# Designing a minibinder against an Aminobacterium zinc ribbon protein

The target is a zinc ribbon domain-containing protein from Aminobacterium, and the sequence used here may be one domain of it. The site spans loops and helices, mixing methionines and aromatic rings with charged side chains.

Target sequence: MKKVCQNCGMPLEDPSLLGSERNGSLSHDYCIYCYRNGAFEQPRITIDEMIEKCIPFMVAEGFDKEKARQMLSEFLPRLHRWRSH

The starting design, a helical minibinder of 93 residues: QDDDDDDDDDEEEAREREAAMMFMIRIFMLIMWMRRMMAQGGGKDEFKRFLRRLENMREELEEFAPFFSPDELAIMRRAFRNAKETLRRRISQ

Predicted complex (target, then binder):
Amino acid sequence: MKKVCQNCGMPLEDPSLLGSERNGSLSHDYCIYCYRNGAFEQPRITIDEMIEKCIPFMVAEGFDKEKARQMLSEFLPRLHRWRSH
Amino acid sequence: QDDDDDDDDDEEEAREREAAMMFMIRIFMLIMWMRRMMAQGGGKDEFKRFLRRLENMREELEEFAPFFSPDELAIMRRAFRNAKETLRRRISQ
């Protein structure tokens, strides 16, 4: 089964990618880049801000800016962190 | 409200396309974090881990390939190749 970070979509197949809870145990829902010590790295970021943060990396690889925004807007809300937003 | 047909082929294709889009986003999130790790002075062990992750995802790309447009595949393959070349260069320093 392919697990992904419920904040950013990072593949979680490697345990070294798992984030951490406050007590030091591994998170099975979030990656180490998004979630450490029981807290999101950017706890107040909105989904729109997350989309805008990600777009330049896709544009640098050749995606059209508006296509990249559309893709992120269609798929990020499916992740647990963003479902209510 | 439910104007949609019971067309199994269209619904299955939509599900497969959706899974392919989720896979594409996973690739770019991995590349984004790779670039951040490099900017923050990551070590060779982490570069090797990213390289193995990218190589493993190559097999998944082939499973999803029929559900991407040619333009999407070209972009992903170029991004994938560039990331692997960058990682190999850093590992070899």

All structures and effects on binding described here are computed, not measured. Each trial mutates the working design, meaning the best one so far, and is compared with it.

## Helix 1 and its neighbouring helices

What happens with F28L/E72R, in helices 1 and 3?

Predicted binding is reduced. The pair trades an aromatic ring for a smaller aliphatic group and reverses a charge. Neither the starting design nor this variant can be placed reliably on the target, so contacts offer no explanation.

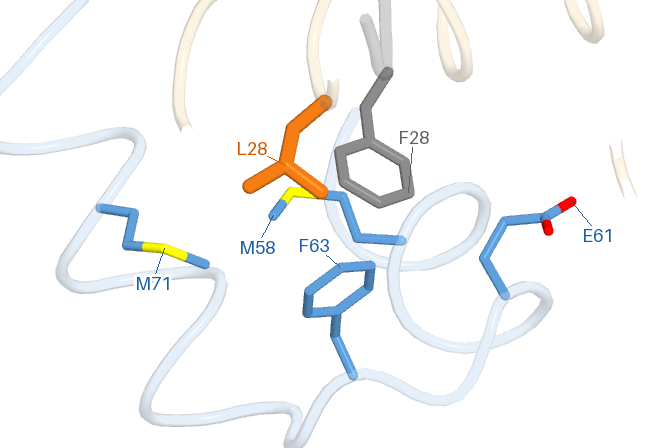
F28L, with the old side chain in gray, the new one in orange, and target residues Met58, Glu61, Phe63 and Met71 in blue. These views use one predicted model apiece and draw its polar contacts as dashes; the text goes by what most predictions agree on, which may be fewer bonds.

How does R35I/F50G, in helices 1 and 2, fare?

This variant is less likely to bind, by the model, and its position is also uncertain. Isoleucine removes a positive charge, while glycine removes a ring and tends to loosen helices. Either could be responsible.

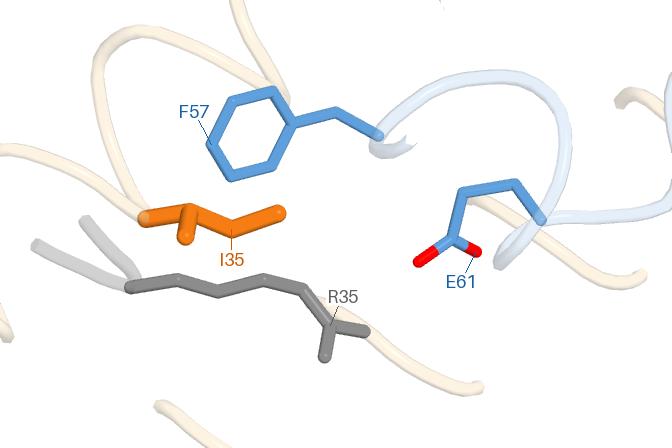
R35I, shown with target Phe57 and Glu61.

What does R36W do on its own in helix 1?

It is predicted to be harmful. A bulky aromatic group replaces a flexible, charged one, but without a dependable model of the complex the loss cannot be traced to a contact.

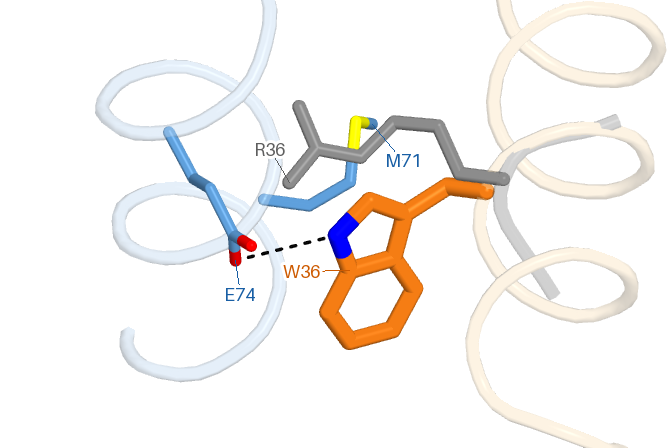
R36W with target Met71 and Glu74, the old binder laid onto the new pose.

What comes of replacing two helix 1 methionines with M24H/M32I?

Predicted binding is reduced. Histidine is more polar than methionine, and isoleucine is branched and stiffer. The binder still has no settled placement, and the two effects cannot be separated.

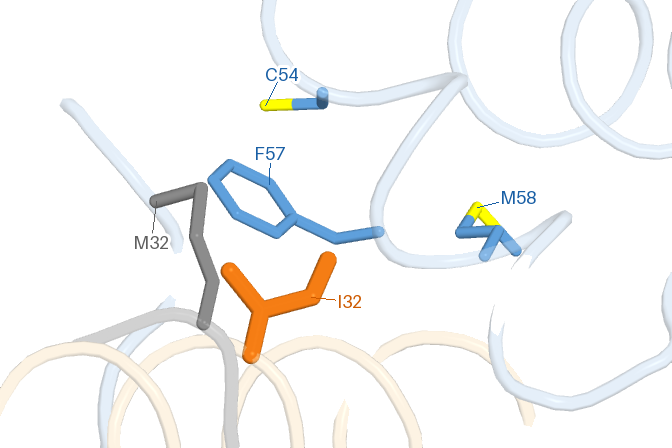
M32I, shown with target Cys54, Phe57 and Met58.

How does the design respond to I25Y/E46A, in helices 1 and 2?

The pair is predicted to be harmful. It adds a large ring and removes a negative charge, though where either position meets the target remains unclear.

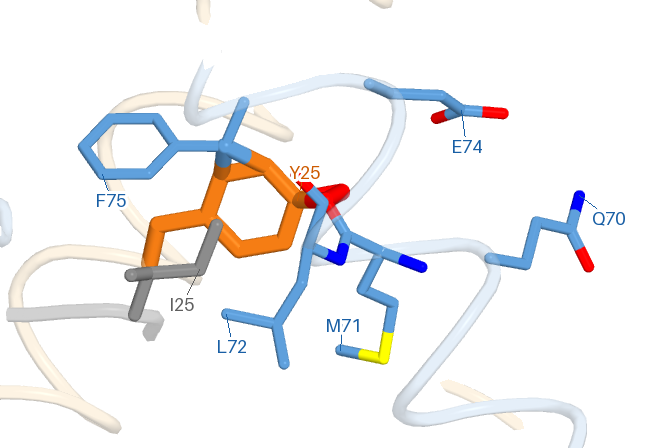
I25Y, shown with target Met71, Leu72, Glu74 and Phe75.

What is the effect of D8G/W33Y, both in helix 1?

Predicted binding is essentially unchanged. Removing an acidic group near the N terminus and shrinking an aromatic side chain leave the binding geometry unresolved. The starting sequence remains the working design.

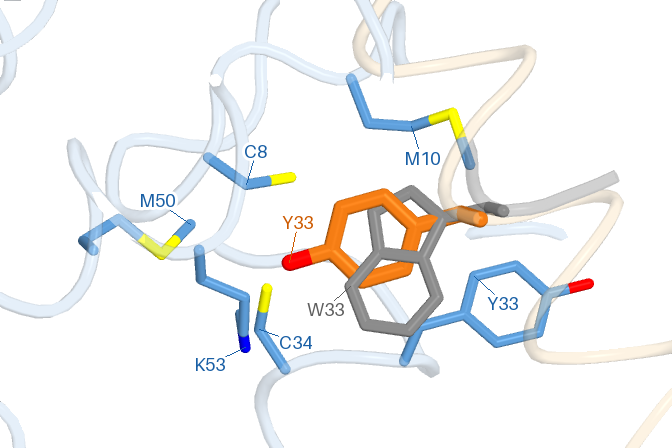
W33Y, shown with target Cys8, Met10, Tyr33 and Cys34.

## Around the target's Pro11, Phe57 and Glu61

What follows from R53M/A79S, in helices 2 and 3?

The design is far more likely to bind, by the model, and now takes a well-defined position. The binder's Met53 rests against target Pro11 and Leu17, while its Ser79 forms a hydrogen bond with target Glu61.

Methionine plausibly suits that nonpolar patch better than arginine, and serine supplies a hydroxyl that alanine lacks. Neither can be credited separately, and both enter the working design.

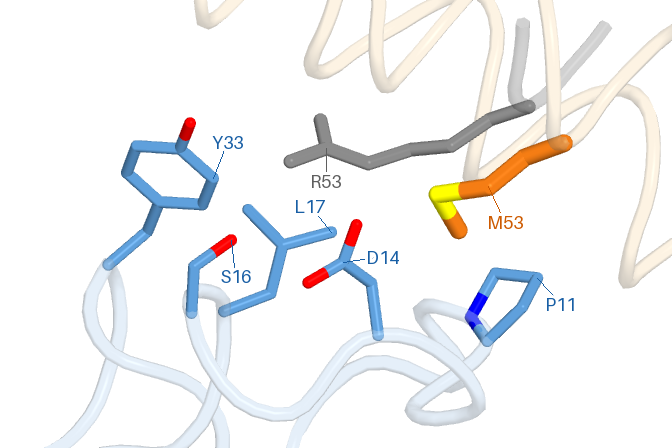
R53M, shown with target Pro11, Asp14, Ser16 and Leu17.

What does M32H do in helix 1?

Predicted binding is improved, and the mutation is kept. The binder's Met32 touches target Cys54 and Phe57, whereas His32 touches only Phe57. Elsewhere, binder Arg26, Phe28 and Glu72 gain contacts with target Pro11, Met58 and Phe63, respectively, while binder Met22 leaves target Arg78. The compact, polar ring may sit well beside Phe57 and let the surrounding interface settle closer.

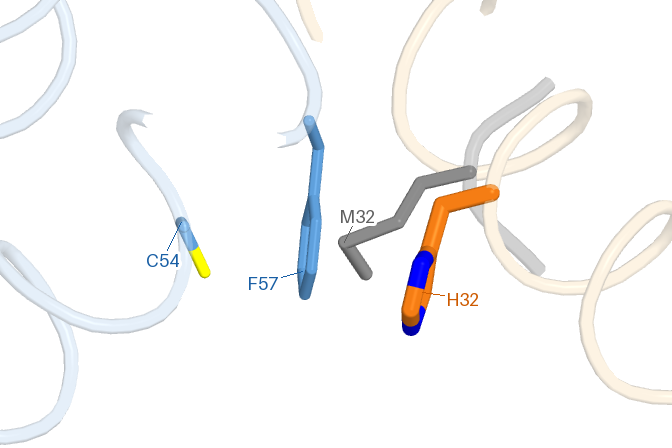
M32H, shown with target Cys54 and Phe57.

How does E72K/S79D, in helix 3, turn out?

Predicted binding is greatly reduced, and the binder loses its defined placement. In the working design, Glu72 lies against target Phe63 and forms a salt bridge with target Lys67, and Ser79 hydrogen-bonds to target Glu61. The mutations would put lysine near lysine and aspartate near glutamate. Charge repulsion is a likely cause, though each mutation's share is unknown.

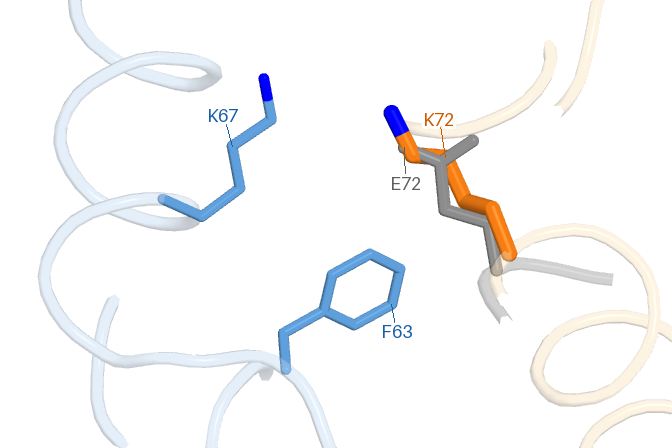
E72K, shown with target Phe63 and Lys67.

What about the adjacent helix 1 mutations H32I/W33F?

They are predicted to be very harmful. Both binder positions keep their partners: target Phe57 for position 32, and target Cys8, Met10 and Tyr33 for position 33. However, binder Ile25 and Phe28 lose target Met58, and binder Glu72 loses target Phe63. The new shapes may shift how the helix sits, spoiling packing some distance away.

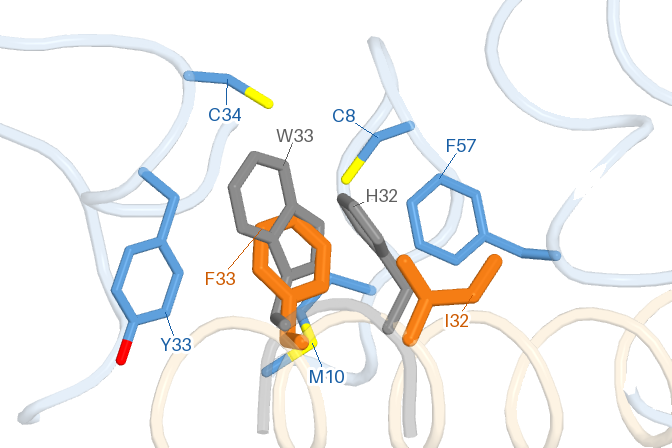
H32I/W33F, shown with target Cys8, Met10, Tyr33 and Phe57.

## The flanks formed by helices 2 and 3

What results from R35K/R49H, in helices 1 and 2?

Predicted binding is about the same, and the pair is not adopted. Binder Lys35 preserves arginine's salt bridge with target Glu61. Binder His49 still lies against target Asp14 and Ser16, with the hydrogen bond moving from Ser16 to Asp14. Despite some repacking elsewhere, the replacements appear to do much the same jobs as the arginines.

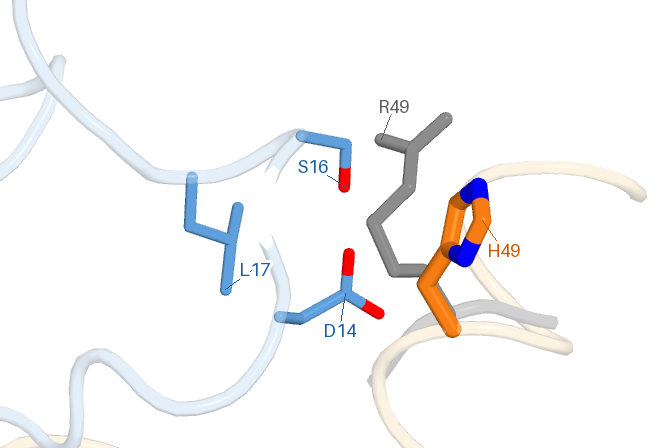
R49H, shown with target Asp14, Ser16 and Leu17.

What does F50V do in helix 2?

It makes the design less likely to bind, by the model. The binder's Phe50 reaches target Met10 and Tyr33, but Val50 makes no lasting contact, and binder Arg49 loses its packing against target Ser16. New contacts with target Arg78 and Glu13 do not compensate. Valine is nonpolar too, but seems too short to span the gap.

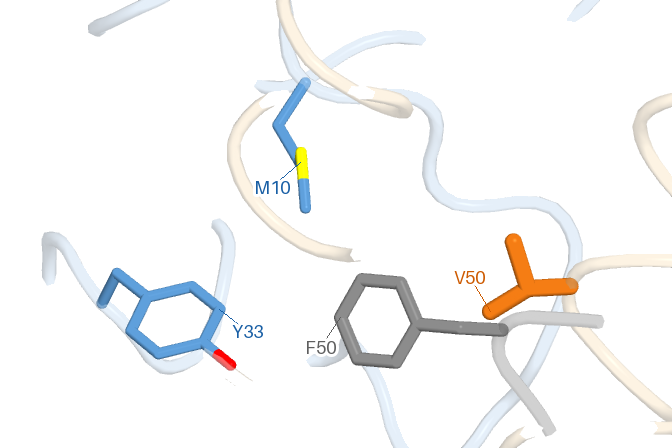
F50V, shown with target Met10 and Tyr33.

How does M37I/E72M, in helices 1 and 3, compare?

Predicted binding is reduced. Binder Ile37 sits against target Tyr33, which Met37 only grazes. Binder Met72 keeps target Phe63 and adds Met71, but gives up the salt bridge to Lys67. Binder Ile25 and Phe28 also part from target Met58, and Ile25 from target Met71. These losses may outweigh new salt bridges to target Glu13 and Asp14, though neither mutation can be singled out.

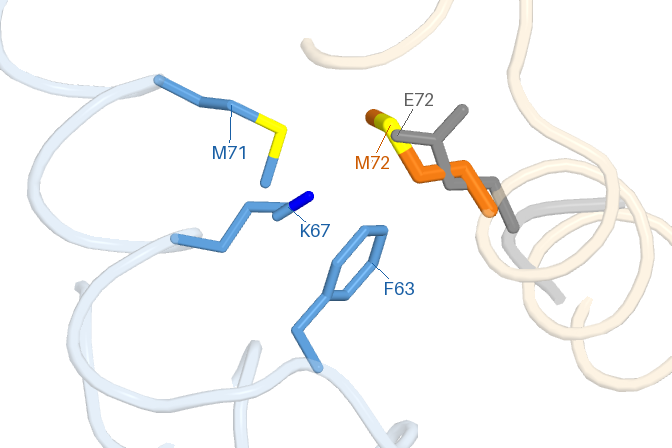
E72M, shown with target Phe63, Lys67 and Met71.

## The face of helix 1 and the target's N-terminal region

What happens with R26Q/M53L, in helices 1 and 2?

The pair is predicted to be harmless, but brings no gain and is set aside. Binder Arg26 touches target Lys2, Val4 and Pro11, while Gln26 keeps only Val4. Binder Leu53 merely brushes target Glu13 and Leu17, where Met53 rests against Leu17. Either these contacts matter little or the two mutations offset each other.

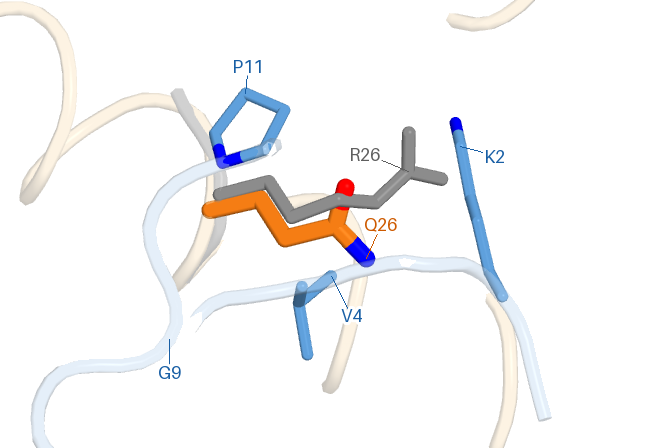
R26Q, shown with target Lys2, Val4 and Pro11.

What is the effect of placing two phenylalanines in helix 1 with L30F/H32F?

The design is far less likely to bind, by the model. Binder position 30 still meets target Met10 and Pro11, and position 32 still meets target Phe57. Binder Phe28 moves from target Met58 to Phe57, where binder Ile31 joins it. In helix 3, Glu72 and Ile75 lose their packing against target Phe63 and Glu61, respectively. The added bulk may tilt the binder away from that flank.

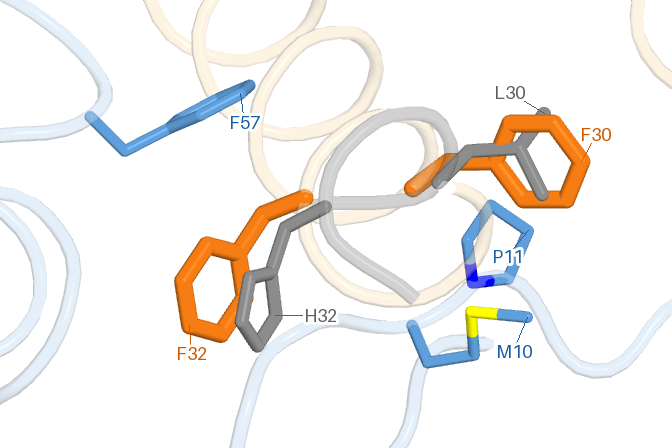
L30F/H32F, shown with target Met10, Pro11 and Phe57.

How does W33Y behave alone in helix 1?

Predicted binding is essentially unchanged, so the working design keeps tryptophan. The binder's new tyrosine covers the same target residues, Cys8, Met10 and Tyr33, suggesting that either ring can serve. Binder Arg36 gains a salt bridge with target Glu41, while binder Ile25 and Leu30 lose target Met71 and Pro11, respectively.

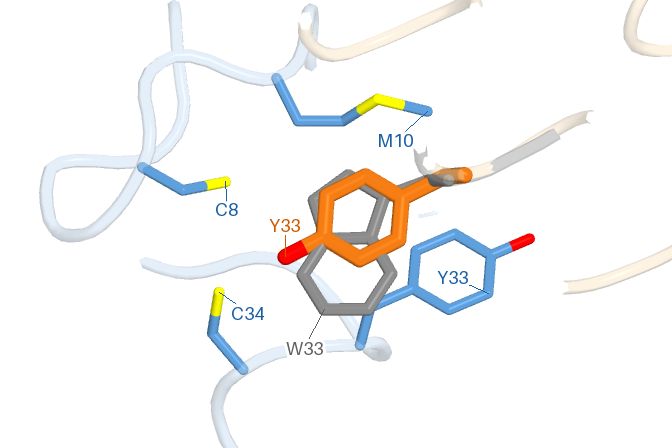
W33Y, shown with target Cys8, Met10, Tyr33 and Cys34.

What does shortening a helix 1 side chain with I25V do?

It is predicted to be harmless, and is not carried forward. Binder Ile25 contacts target Met58, Met71, Leu72 and Phe75, whereas Val25 reaches only Phe75. The contacts do not explain why so much lost packing has so little effect.

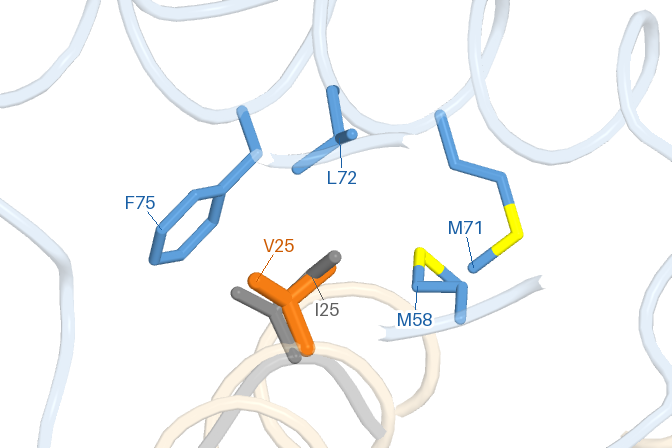
I25V, shown with target Met58, Met71, Leu72 and Phe75.

What comes of R26A/W33Y, both in helix 1?

The pair is predicted to be helpful, and both mutations join the working design. Binder Ala26 keeps target Pro11 and exchanges Lys2 and Val4 for Met1, while position 33 keeps its partners. Binder Glu18 and Met21 gain target Phe75, and binder Met22 gains target Leu79. Meanwhile, binder Ile25 loses target Met58 and Phe75, and binder Glu60 loses target Lys2.

Because W33Y alone is neutral in the same background, the gain points to R26A, possibly in concert with the tyrosine. Alanine favors helices and may let this one fit closer to the target's loop than the longer arginine or glutamine does.

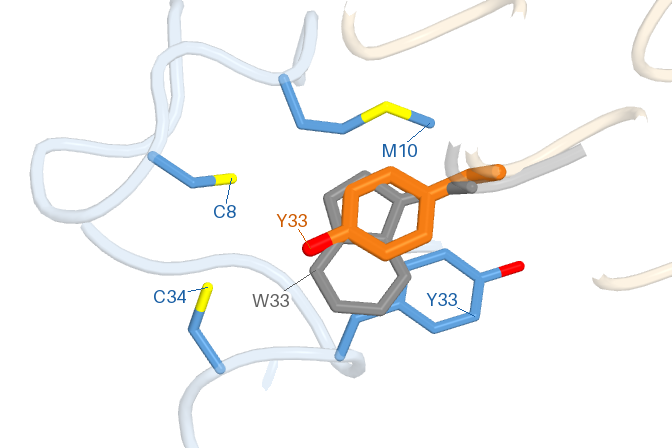
W33Y from the R26A/W33Y trial, shown with target Cys8, Met10, Tyr33 and Cys34.

What does R49K do in helix 2?

Predicted binding is about the same, and arginine stays. Binder Lys49 retains the packing and hydrogen bond with target Ser16 but no longer touches target Asp14. Since histidine is also tolerated, a polar side chain that can hydrogen-bond to this stretch may be enough.

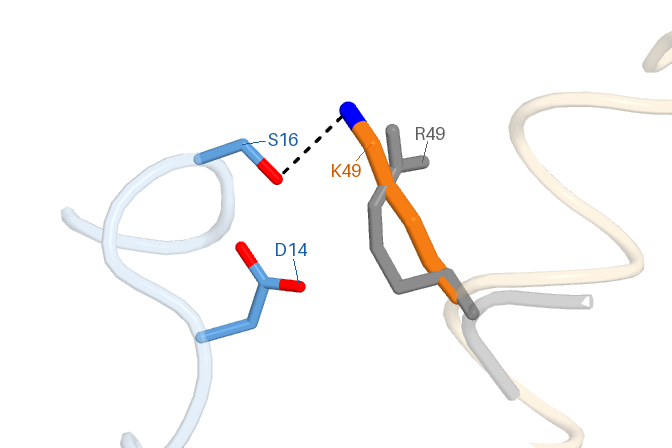
R49K, shown with target Asp14 and Ser16.

## The interface as a whole

The best design carries R26A/M32H/W33Y/R53M/A79S. By the model, it is far more likely to bind than the starting design, and its interface is predicted with confidence.

Its sequence: QDDDDDDDDDEEEAREREAAMMFMIAIFMLIHYMRRMMAQGGGKDEFKRFLRMLENMREELEEFAPFFSPDELAIMRRSFRNAKETLRRRISQ

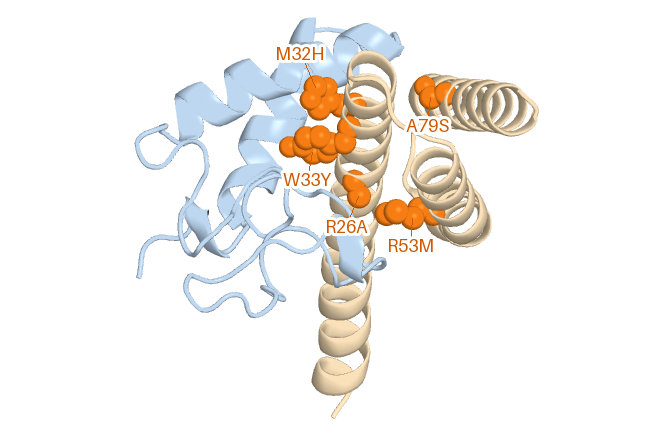
The whole final complex, with the target in pale blue, the binder in pale orange and the side chains that differ from the start as orange spheres.

What does this target want from a binder?

The predictions favor a largely nonpolar helix laid across the site. Binder Met21, Met22, Met24, Ile25 and Phe28 cover the patch formed by target Met58, Phe63, Met71, Leu72, Phe75 and Leu79. Binder Ala26, Met29, Leu30 and Tyr33 meet the target loop from Cys8 to Pro11. Along this helix, the favored choices are a small residue at 26, histidine at 32 against target Phe57, and tyrosine or tryptophan at 33.

On the flanks, the predictions favor a long-reaching ring at binder position 50 for target Met10, along with the pairing of nonpolar Met53 near target Pro11 and Leu17 and Ser79 hydrogen-bonded to target Glu61. Glutamate appears preferable at 72, although its replacements are only tested alongside other mutations. Conservative changes at 25, 35 and 49 are tolerated.

The predictions argue against shrinking binder Phe50 and against placing like charges opposite target Glu61 and Lys67. They also disfavor the paired mutations that put isoleucine or phenylalanine at 32, which can preserve local contacts while disturbing packing elsewhere in the interface.